# Edits to a minibinder against a Fibrobacter amidohydrolase

The target was an amidohydrolase from an unclassified Fibrobacter, possibly a single domain of the protein.

Target sequence: MKVLNERGAVIISHPHKPSAVNKELTSVVPLASYEYLAETSRAVLNMVGHNITVRFPKLKIVVPHCGSFLPLAVPRMQSLMPVMNNVGYLKGVDIAKNLEAFYYDLAGAATPETIRELLTITTPDHLLYGTDYPYVAEPVLIKNLSILKKNLQEIVPQNVEQVLYKNAQNLFEK

Starting binder sequence: MLRVENPASSESSRVDLAVEAEDPDSVDVEAYRVDGYPVVRLTPYADNVTVLIYFPDGEVADVENFGKGIEFTIFIPDPN

Structure prediction before any mutation:
């Protein structure tokens, strides 16, 4: 990771094959609706536990699906920090600082509620849209862009252009 | 050294990156260019996969995965 950090690499993460699957759940709920979000959340928390964004601050790591379960999980983890530190977990790890440093892709289900939840762990500077080029079809991006623009106008009216365009441009420009 | 090529357009746009895995069966690797940027895509099938990326200037980057359920697509800008 050290050389990638020195070069300012952009790392786009995406769930691929869940490491754990509940078969009773997947008989009625598709993998992509829950298990992919769970897998993303595990990987991000693993990176947080290794203090990755603090150790490698020039890496730009993109988390998909609006931060998955992280906005919901973080308040509980923060409240338990004294207990976790006492038994040897997360020593010298600033959870909030690590999570703020990640970038979050809003492609898909970026409702006003999910945008508000994301802003509890990060800032508008770290919200992105449409970084999955060339894997996302342009007509789908245009439709989703219209919906997302309306939702951003509701929650962060002064940051709409920043979130939709400028933040992604800045990732790939040094 | 294992060399991975993924032509994004013509033959002249081939990626000159070498990628090595400690266990080649534990990871799929693709290397290509998007708009001139070198890109390395890693799809792990094991938890503790270590991959080395060899750049044309002789620099070597190590990459660690943080779970076999996550792919990485790594965009590596020029160092200017």
């Amino acid at each position: 990771m050290k050389v990638l950090n020195e070069r300012g690499a952009v790392i786009i993460s995406h769930p691929h094959k869940p490491s754990a699957v509940n078969k009773e759940l997947t008989s009625v709920v598709p993998l992509a609706s829950y298990e992919y979000l769970a897998e993303t959340s595990r990987a991000v928390l693993n990176m947080v536990g290794h203090n990755i964004t603090v150790r490698f601050p020039k890496l730009k790591i993109v988390v998909p699906h609006c931060g998955s379960f992280l906005p919901l999980a973080v308040p509980r983890m923060q409240s338990l920090m004294p207990v976790m530190n006492n038994v040897g977990y997360l020593k010298g790890v600033d959870i909030a600082k690590n999570l703020e440093a990640f970038y979050y892709d809003l492609a898909g289900a970026a409702t006003p509620e999910t945008i508000r939840e994301l802003l509890t762990i990060t800032t508008p500077d770290h919200l992105l849209y449409g970084t999955d080029y060339p894997y996302v079809a342009e007509p789908v991006l245009i439709k989703n862009l219209s919906i997302l623009k309306k939702n951003l106008q509701e929650i962060v009216p002064q940051n709409v252009e920043q979130v939709l365009y400028k933040n992604a441009q800045n990732l790939f420009e040094k | 050294m294992l060399r991975v090529e993924n032509p994004a357009s013509s033959e002249s746009s081939r990626v000159d990156l070498a990628v090595e895995a400690e266990d080649p069966d534990s990871v799929d690797v693709e290397a290509y260019r998007v708009d001139g940027y070198p890109v390395v895509r890693l799809t792990p099938y094991a938890d503790n996969v270590t991959v080395l990326i060899y750049f044309p200037d002789g620099e070597v980057a190590d990459v660690e995965n943080f779970g076999k359920g996550i792919e990485f697509t790594i965009f590596i800008p020029d160092p200017n």

No binding was measured, and every structure and outcome described here is a computed prediction.

Trial 1. V34L left predicted binding about level with the running best, at this point the starting design. Neither valine nor the larger leucine made a steady target contact from this site in the binder's second strand. The edit was not kept.

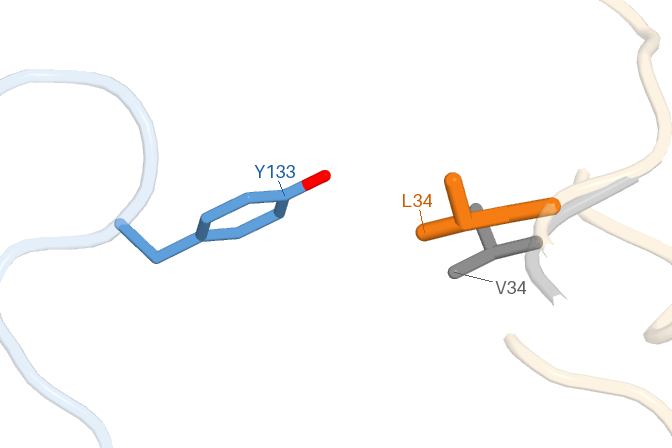
V34L near target Tyr133, with the old side chain in gray, the new one in orange and the target in blue. Dashes in these pictures mark polar contacts in a single prediction; the description keeps to bonds found in a majority of the models.

Trial 2. Judged against the running best, I76K diminished predicted binding. Ile76, in the binder's sixth strand, had packed against target Leu4 and Arg7, whereas lysine only grazed Arg7, Ala9, Val10 and the target's C-terminal residues. Replacing a hydrophobic contact with a positive charge near an arginine was the likely cost, and isoleucine stayed.

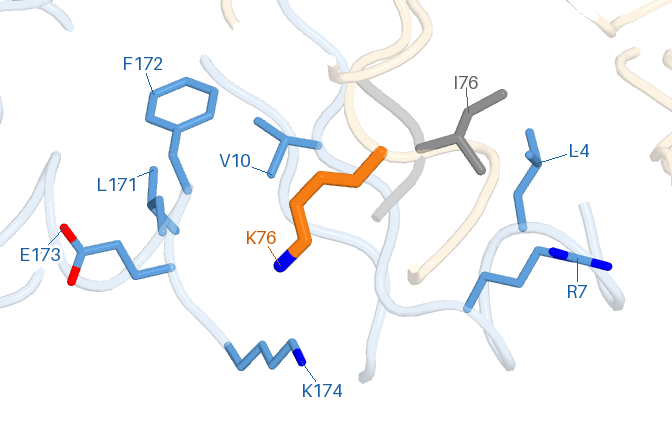
I76K with target Leu4, Arg7, Val10 and Leu171 to Lys174.

Trial 3. I76V probably made little difference to modelled binding. Valine, a carbon smaller but still branched and hydrophobic, preserved the packing on target Leu4 and Arg7. Together with the lysine result, this suggested that nonpolar character mattered more here than exact size. The edit was not adopted.

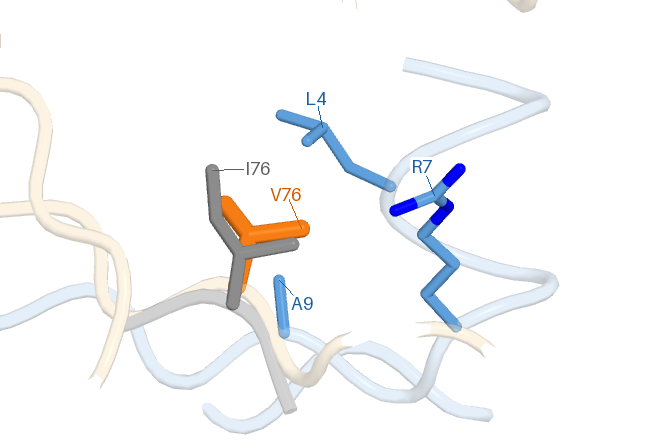
I76V with target Leu4, Arg7 and Ala9.

Trial 4. D78L gave no appreciable predicted change from the running best. In the binder's C-terminal loop, aspartate had brushed target Lys174, and leucine brushed target Arg7 instead. Binder Ile76 lost its packing on Arg7 without evident penalty. Position 78 seemed too peripheral for a hydrophobic side chain to help, and Asp78 remained.

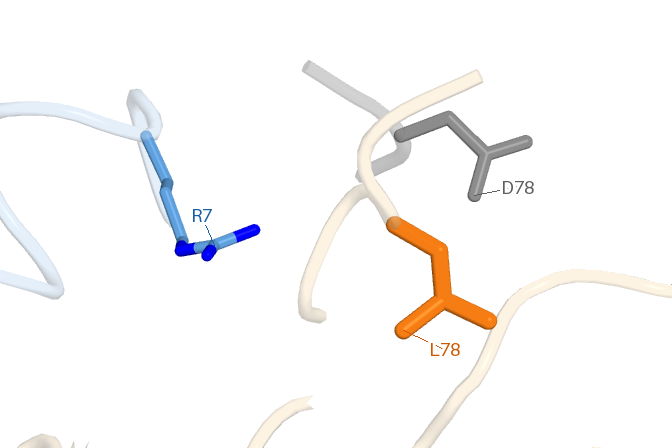
D78L with target Arg7.

Trial 5. Relative to the running best, Y54T conferred essentially the same predicted binding. Neither the aromatic ring nor the small threonine engaged the target steadily from the binder's fourth strand. Binder Glu71 gained packing on target His14, to no apparent benefit, and the edit was set aside.

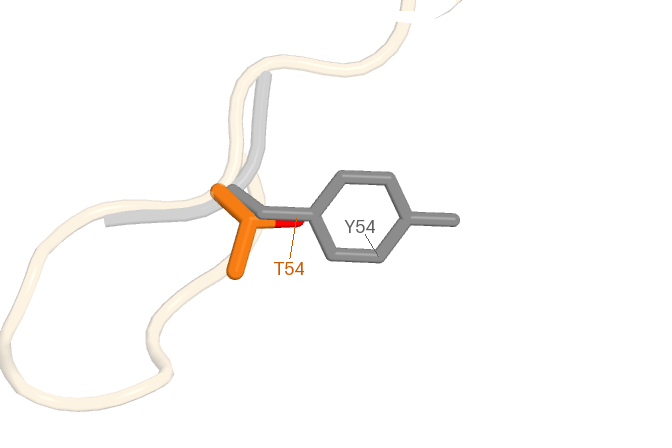
Y54T, with no target residue close enough to be drawn.

Trial 6. A61L was predicted to impair binding. Ala61, in the binder's fifth strand, had rested against both Val3 and Leu4 of the target's N-terminal helix, but leucine reached only Val3. Binder Asp62 also lost a hydrogen bond to the backbone of target Met1, and moving binder Glu59 away from the like-charged target Glu6 did not compensate. The larger side chain may have pushed the strand off a closely fitting surface. Alanine was retained.

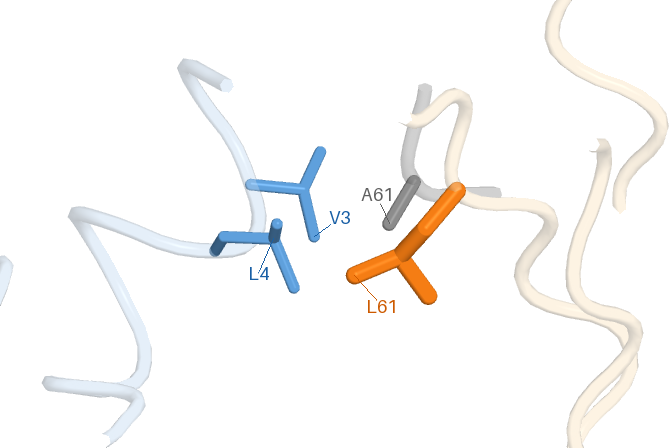
A61L with target Val3 and Leu4.

Trial 7. F75I left the design on a par with the running best in predicted binding. Like phenylalanine, isoleucine packed on target Ile12 and Phe172 and kept the sixth strand's backbone hydrogen bond to target Val10, although binder Ile76 lost contact with target Leu4. An aromatic ring appeared unnecessary for covering this hydrophobic patch. The edit was not carried forward.

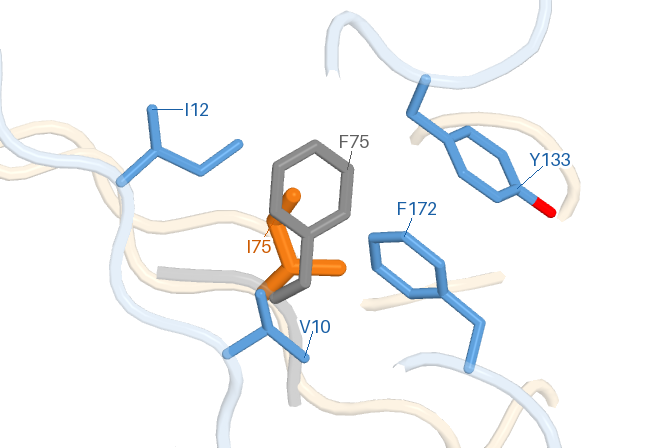
F75I with target Val10, Ile12, Tyr133 and Phe172.

Trial 8. Against the running best, P56S produced no clear change in computed binding. Serine would ordinarily make a loop more flexible than proline does, but neither residue held a steady contact with the target. Pro56 stayed.

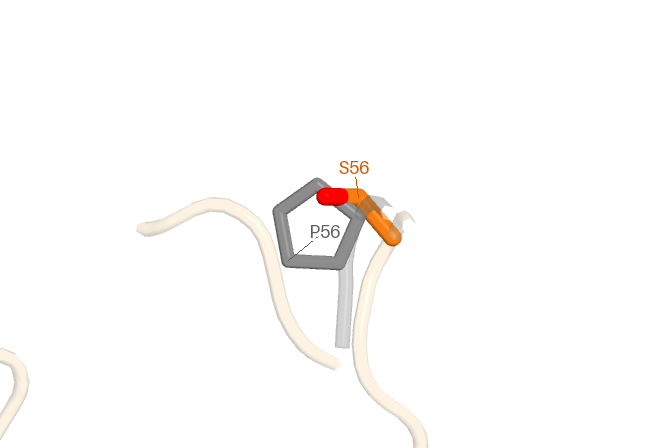
P56S, which has no target residue near enough to show.

Trial 9. T73A was expected to make little difference to binding. This sixth-strand position met target Ile12 through a hydrogen bond between backbones, which alanine formed as threonine had. Nearby, binder Glu71 gained packing on target His14 and binder Phe75 on target Val10, while binder Ile76 lost it on target Arg7. The threonine side chain seemed dispensable, but with no gain the edit was dropped.

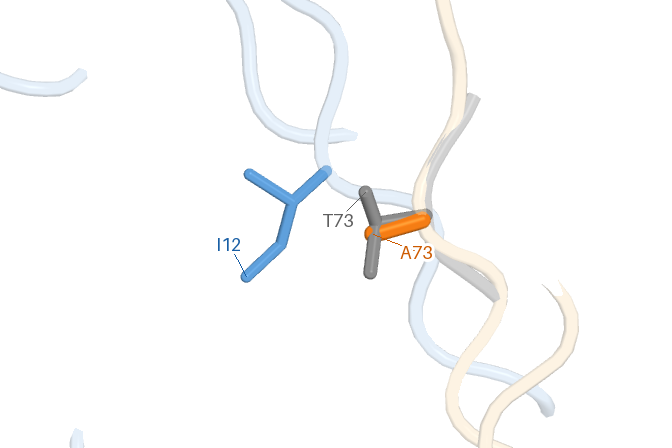
T73A with target Ile12.

Trial 10. F55Q was a predicted regression from the running best. Phe55, in the binder's fourth strand, had packed on target Arg7, whereas glutamine made no steady contact. Binder Asp57 and Glu59 both lost their salt bridges to Arg7, and Glu59 moved away from target Glu6. New contacts from binder Leu17, Ile53 and Asp62 to target Arg7, Leu4 and Lys2, respectively, did not offset the losses. A polar residue here may have disturbed the arrangement around the arginine, and the edit was rejected.

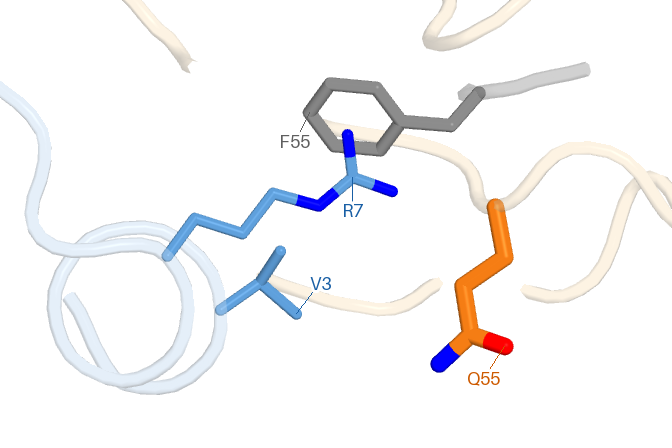
F55Q with target Val3 and Arg7.

Trial 11. Judged against the running best, G67S improved predicted binding. Glycine, in the loop between the binder's fifth and sixth strands, had made no steady contact, while serine packed on Ala43 in a target helix. In the same loop, binder Glu64 gained packing on target Met1 and a salt bridge with target Arg55, and binder Asn65 packed on target His50. A small side chain and a less flexible backbone plausibly settled the loop against the target. This design became the running best.

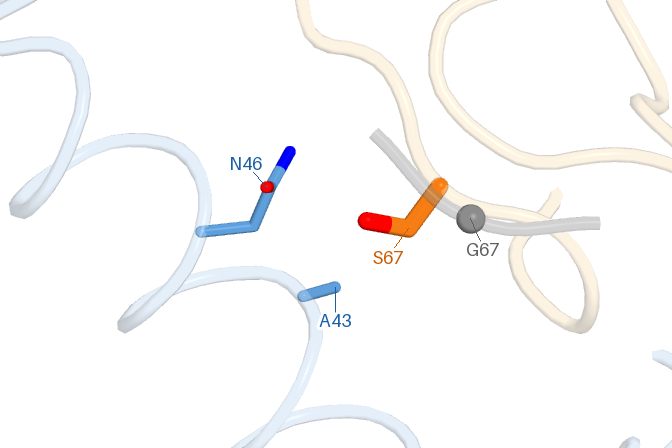
G67S with target Ala43 and Asn46.

Trial 12. F55L probably improved modelled binding further. Leucine only lightly touched target Val3 and Arg7, where phenylalanine had packed on Arg7, so direct contact did not explain the gain. Elsewhere, binder Glu64 added packing on target Phe56, and binder Ile70 lost it on target His14. Unlike glutamine, leucine preserved the salt bridges to Arg7, suggesting that the position needed a hydrophobic residue but not a ring. The edit joined G67S in the running best.

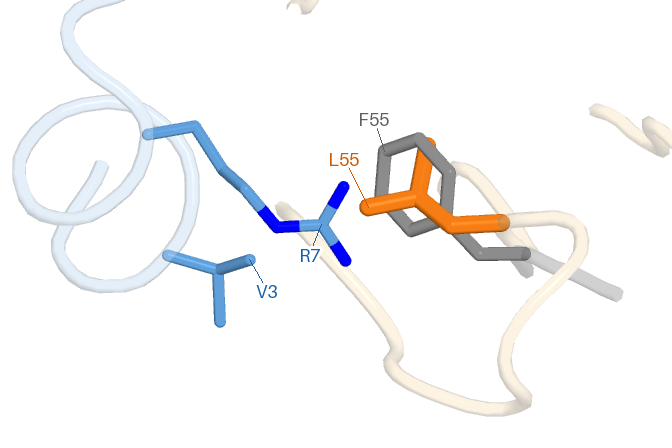
F55L with target Val3 and Arg7.

Trial 13. I70E fell behind the running best in predicted binding. Ile70, at the start of the binder's sixth strand, had packed among target Ser13, Pro15, Glu39 and Ala43. Glutamate kept some of that packing and hydrogen-bonded to target Ser13, Thr40 and the His14 backbone, but binder Glu64 lost its contacts with target Met1, Arg55 and Phe56. The new bonds probably did not repay the cost of taking a charge out of water close to Glu39. Isoleucine was kept.

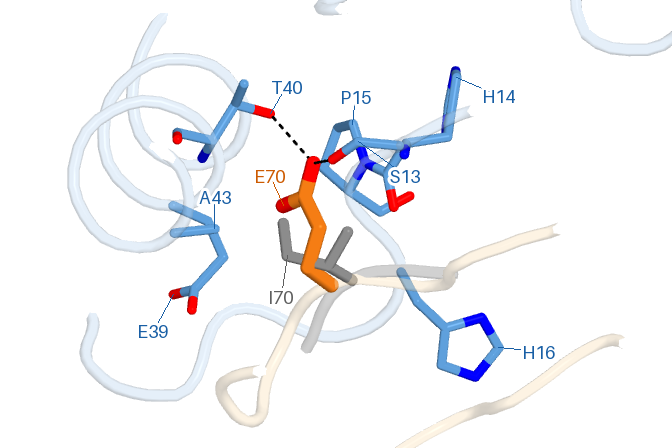
I70E with target Ser13 to His16, Glu39, Thr40 and Ala43.

Trial 14. Compared with the running best, D78E conferred about the same predicted binding. Both acidic residues merely skimmed target Arg7 from the binder's C-terminal loop, and the longer reach of glutamate produced no salt bridge. As with leucine at this position, the edit was not taken up.

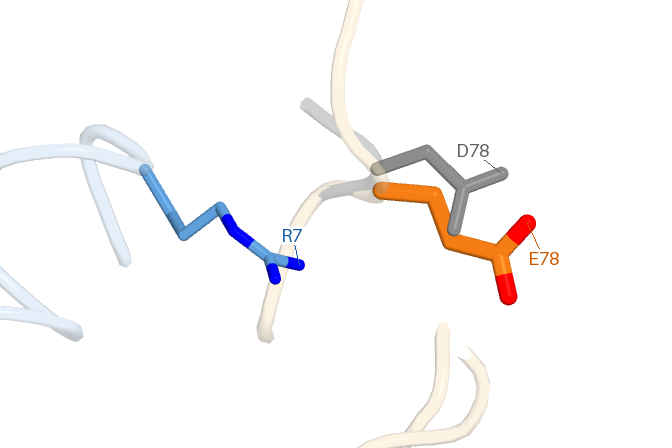
D78E with target Arg7.

Trial 15. E71S was predicted to weaken binding. Glutamate and serine made the same backbone hydrogen bond from the binder's sixth strand to target His14, so the contacts did not account for the result. A lower preference for strand structure or the loss of negative charge might have contributed. Glu71 was retained.

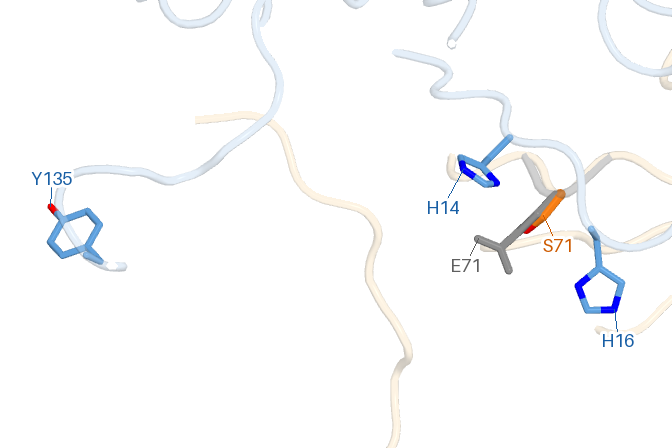
E71S with target His14, His16 and Tyr135.

Trial 16. F72M was a large predicted regression from the running best. Phe72, in the middle of the binder's sixth strand, had packed on target Ile11 and Ser13, and methionine held only Ile11. Binder Glu64 again lost its contacts with target Met1, Arg55 and Phe56, while binder Leu55 and Ile70 gained packing on target Arg7 and His14, respectively. A flexible chain apparently could not fill this site or support the neighbouring loop as a broad, rigid ring did. The edit was discarded.

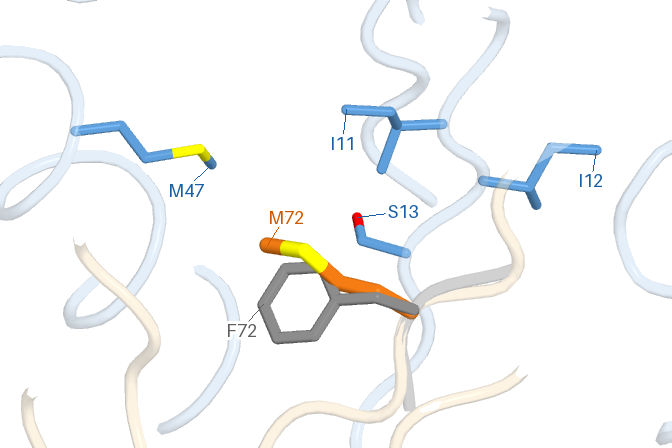
F72M with target Ile11, Ile12, Ser13 and Met47.

Trial 17. Set against the running best, N48Q reduced predicted binding. Neither amide made a steady target contact from this binder loop, and the only difference at the interface was added packing of binder Ile70 on target His14. The contacts left the decline unexplained, and Asn48 stayed.

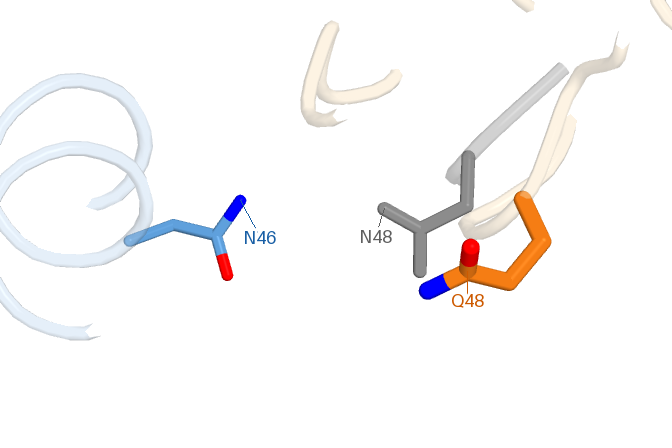
N48Q with target Asn46.

Trial 18. N65M was expected to impair binding. Methionine kept the binder loop's backbone hydrogen bond to target Asn46 and its packing on target His50 and Ile52, but lost the hydrogen bond that asparagine had made to His50. Binder Glu64 also lost contact with target Phe56. The site appeared to reward a polar partner for the histidine over extra hydrophobic bulk, and the edit was not kept.

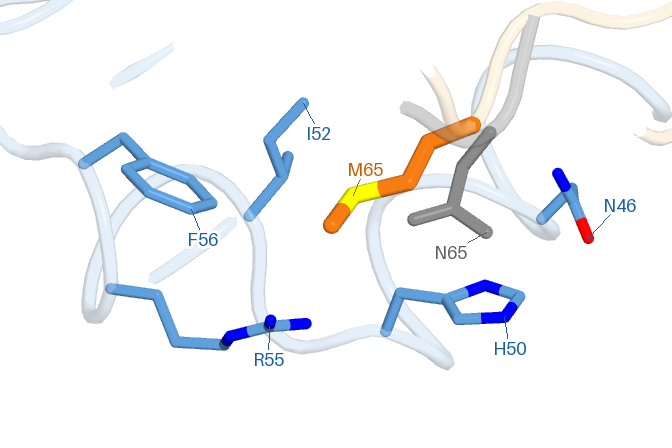
N65M with target Asn46, His50, Ile52, Arg55 and Phe56.

The best design overall was that of trial 12, carrying F55L+G67S. Its predicted binding was far better than that of the starting design, and its interface was modelled with confidence.

Final binder sequence: MLRVENPASSESSRVDLAVEAEDPDSVDVEAYRVDGYPVVRLTPYADNVTVLIYLPDGEVADVENFSKGIEFTIFIPDPN

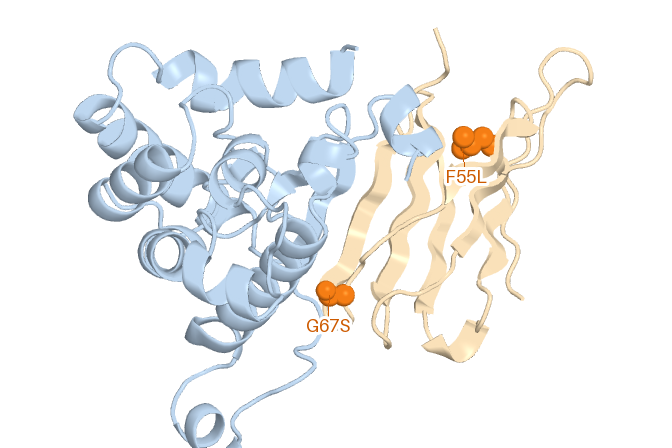
The final complex, with the target in pale blue, the binder in pale orange and the side chains changed by F55L+G67S as orange spheres.

The predictions favored a binder that paired a strand with the target's Val10 to His14 strand, through the backbones of binder positions 71, 73 and 75. Along it, they favored an aromatic ring at 72 against target Ile11 and Ser13, where methionine was very costly, and isoleucine over a charge at 70. Hydrophobic residues suited 75 and 76, with some latitude in size, but lysine at 76 did not. Glutamate was preferred to serine at 71, for unclear reasons. Binder Phe66 and Ile74 also packed on target Ile11 but were never varied.

At the target's N-terminal helix, the models favored alanine over a bulkier leucine at binder position 61. At 55 they preferred leucine to phenylalanine and disfavored glutamine, which disrupted the salt bridges from binder Asp57 and Glu59 to target Arg7. In the binder loop, they favored serine at 67 against target Ala43 and asparagine at 65 to hydrogen-bond with target His50, with Glu64 placed to pair with target Arg55. The edits tried at binder positions 34, 54, 56, 73 and 78 had little predicted effect, but the loss at 48 showed that even a position without steady target contact was not always free to change.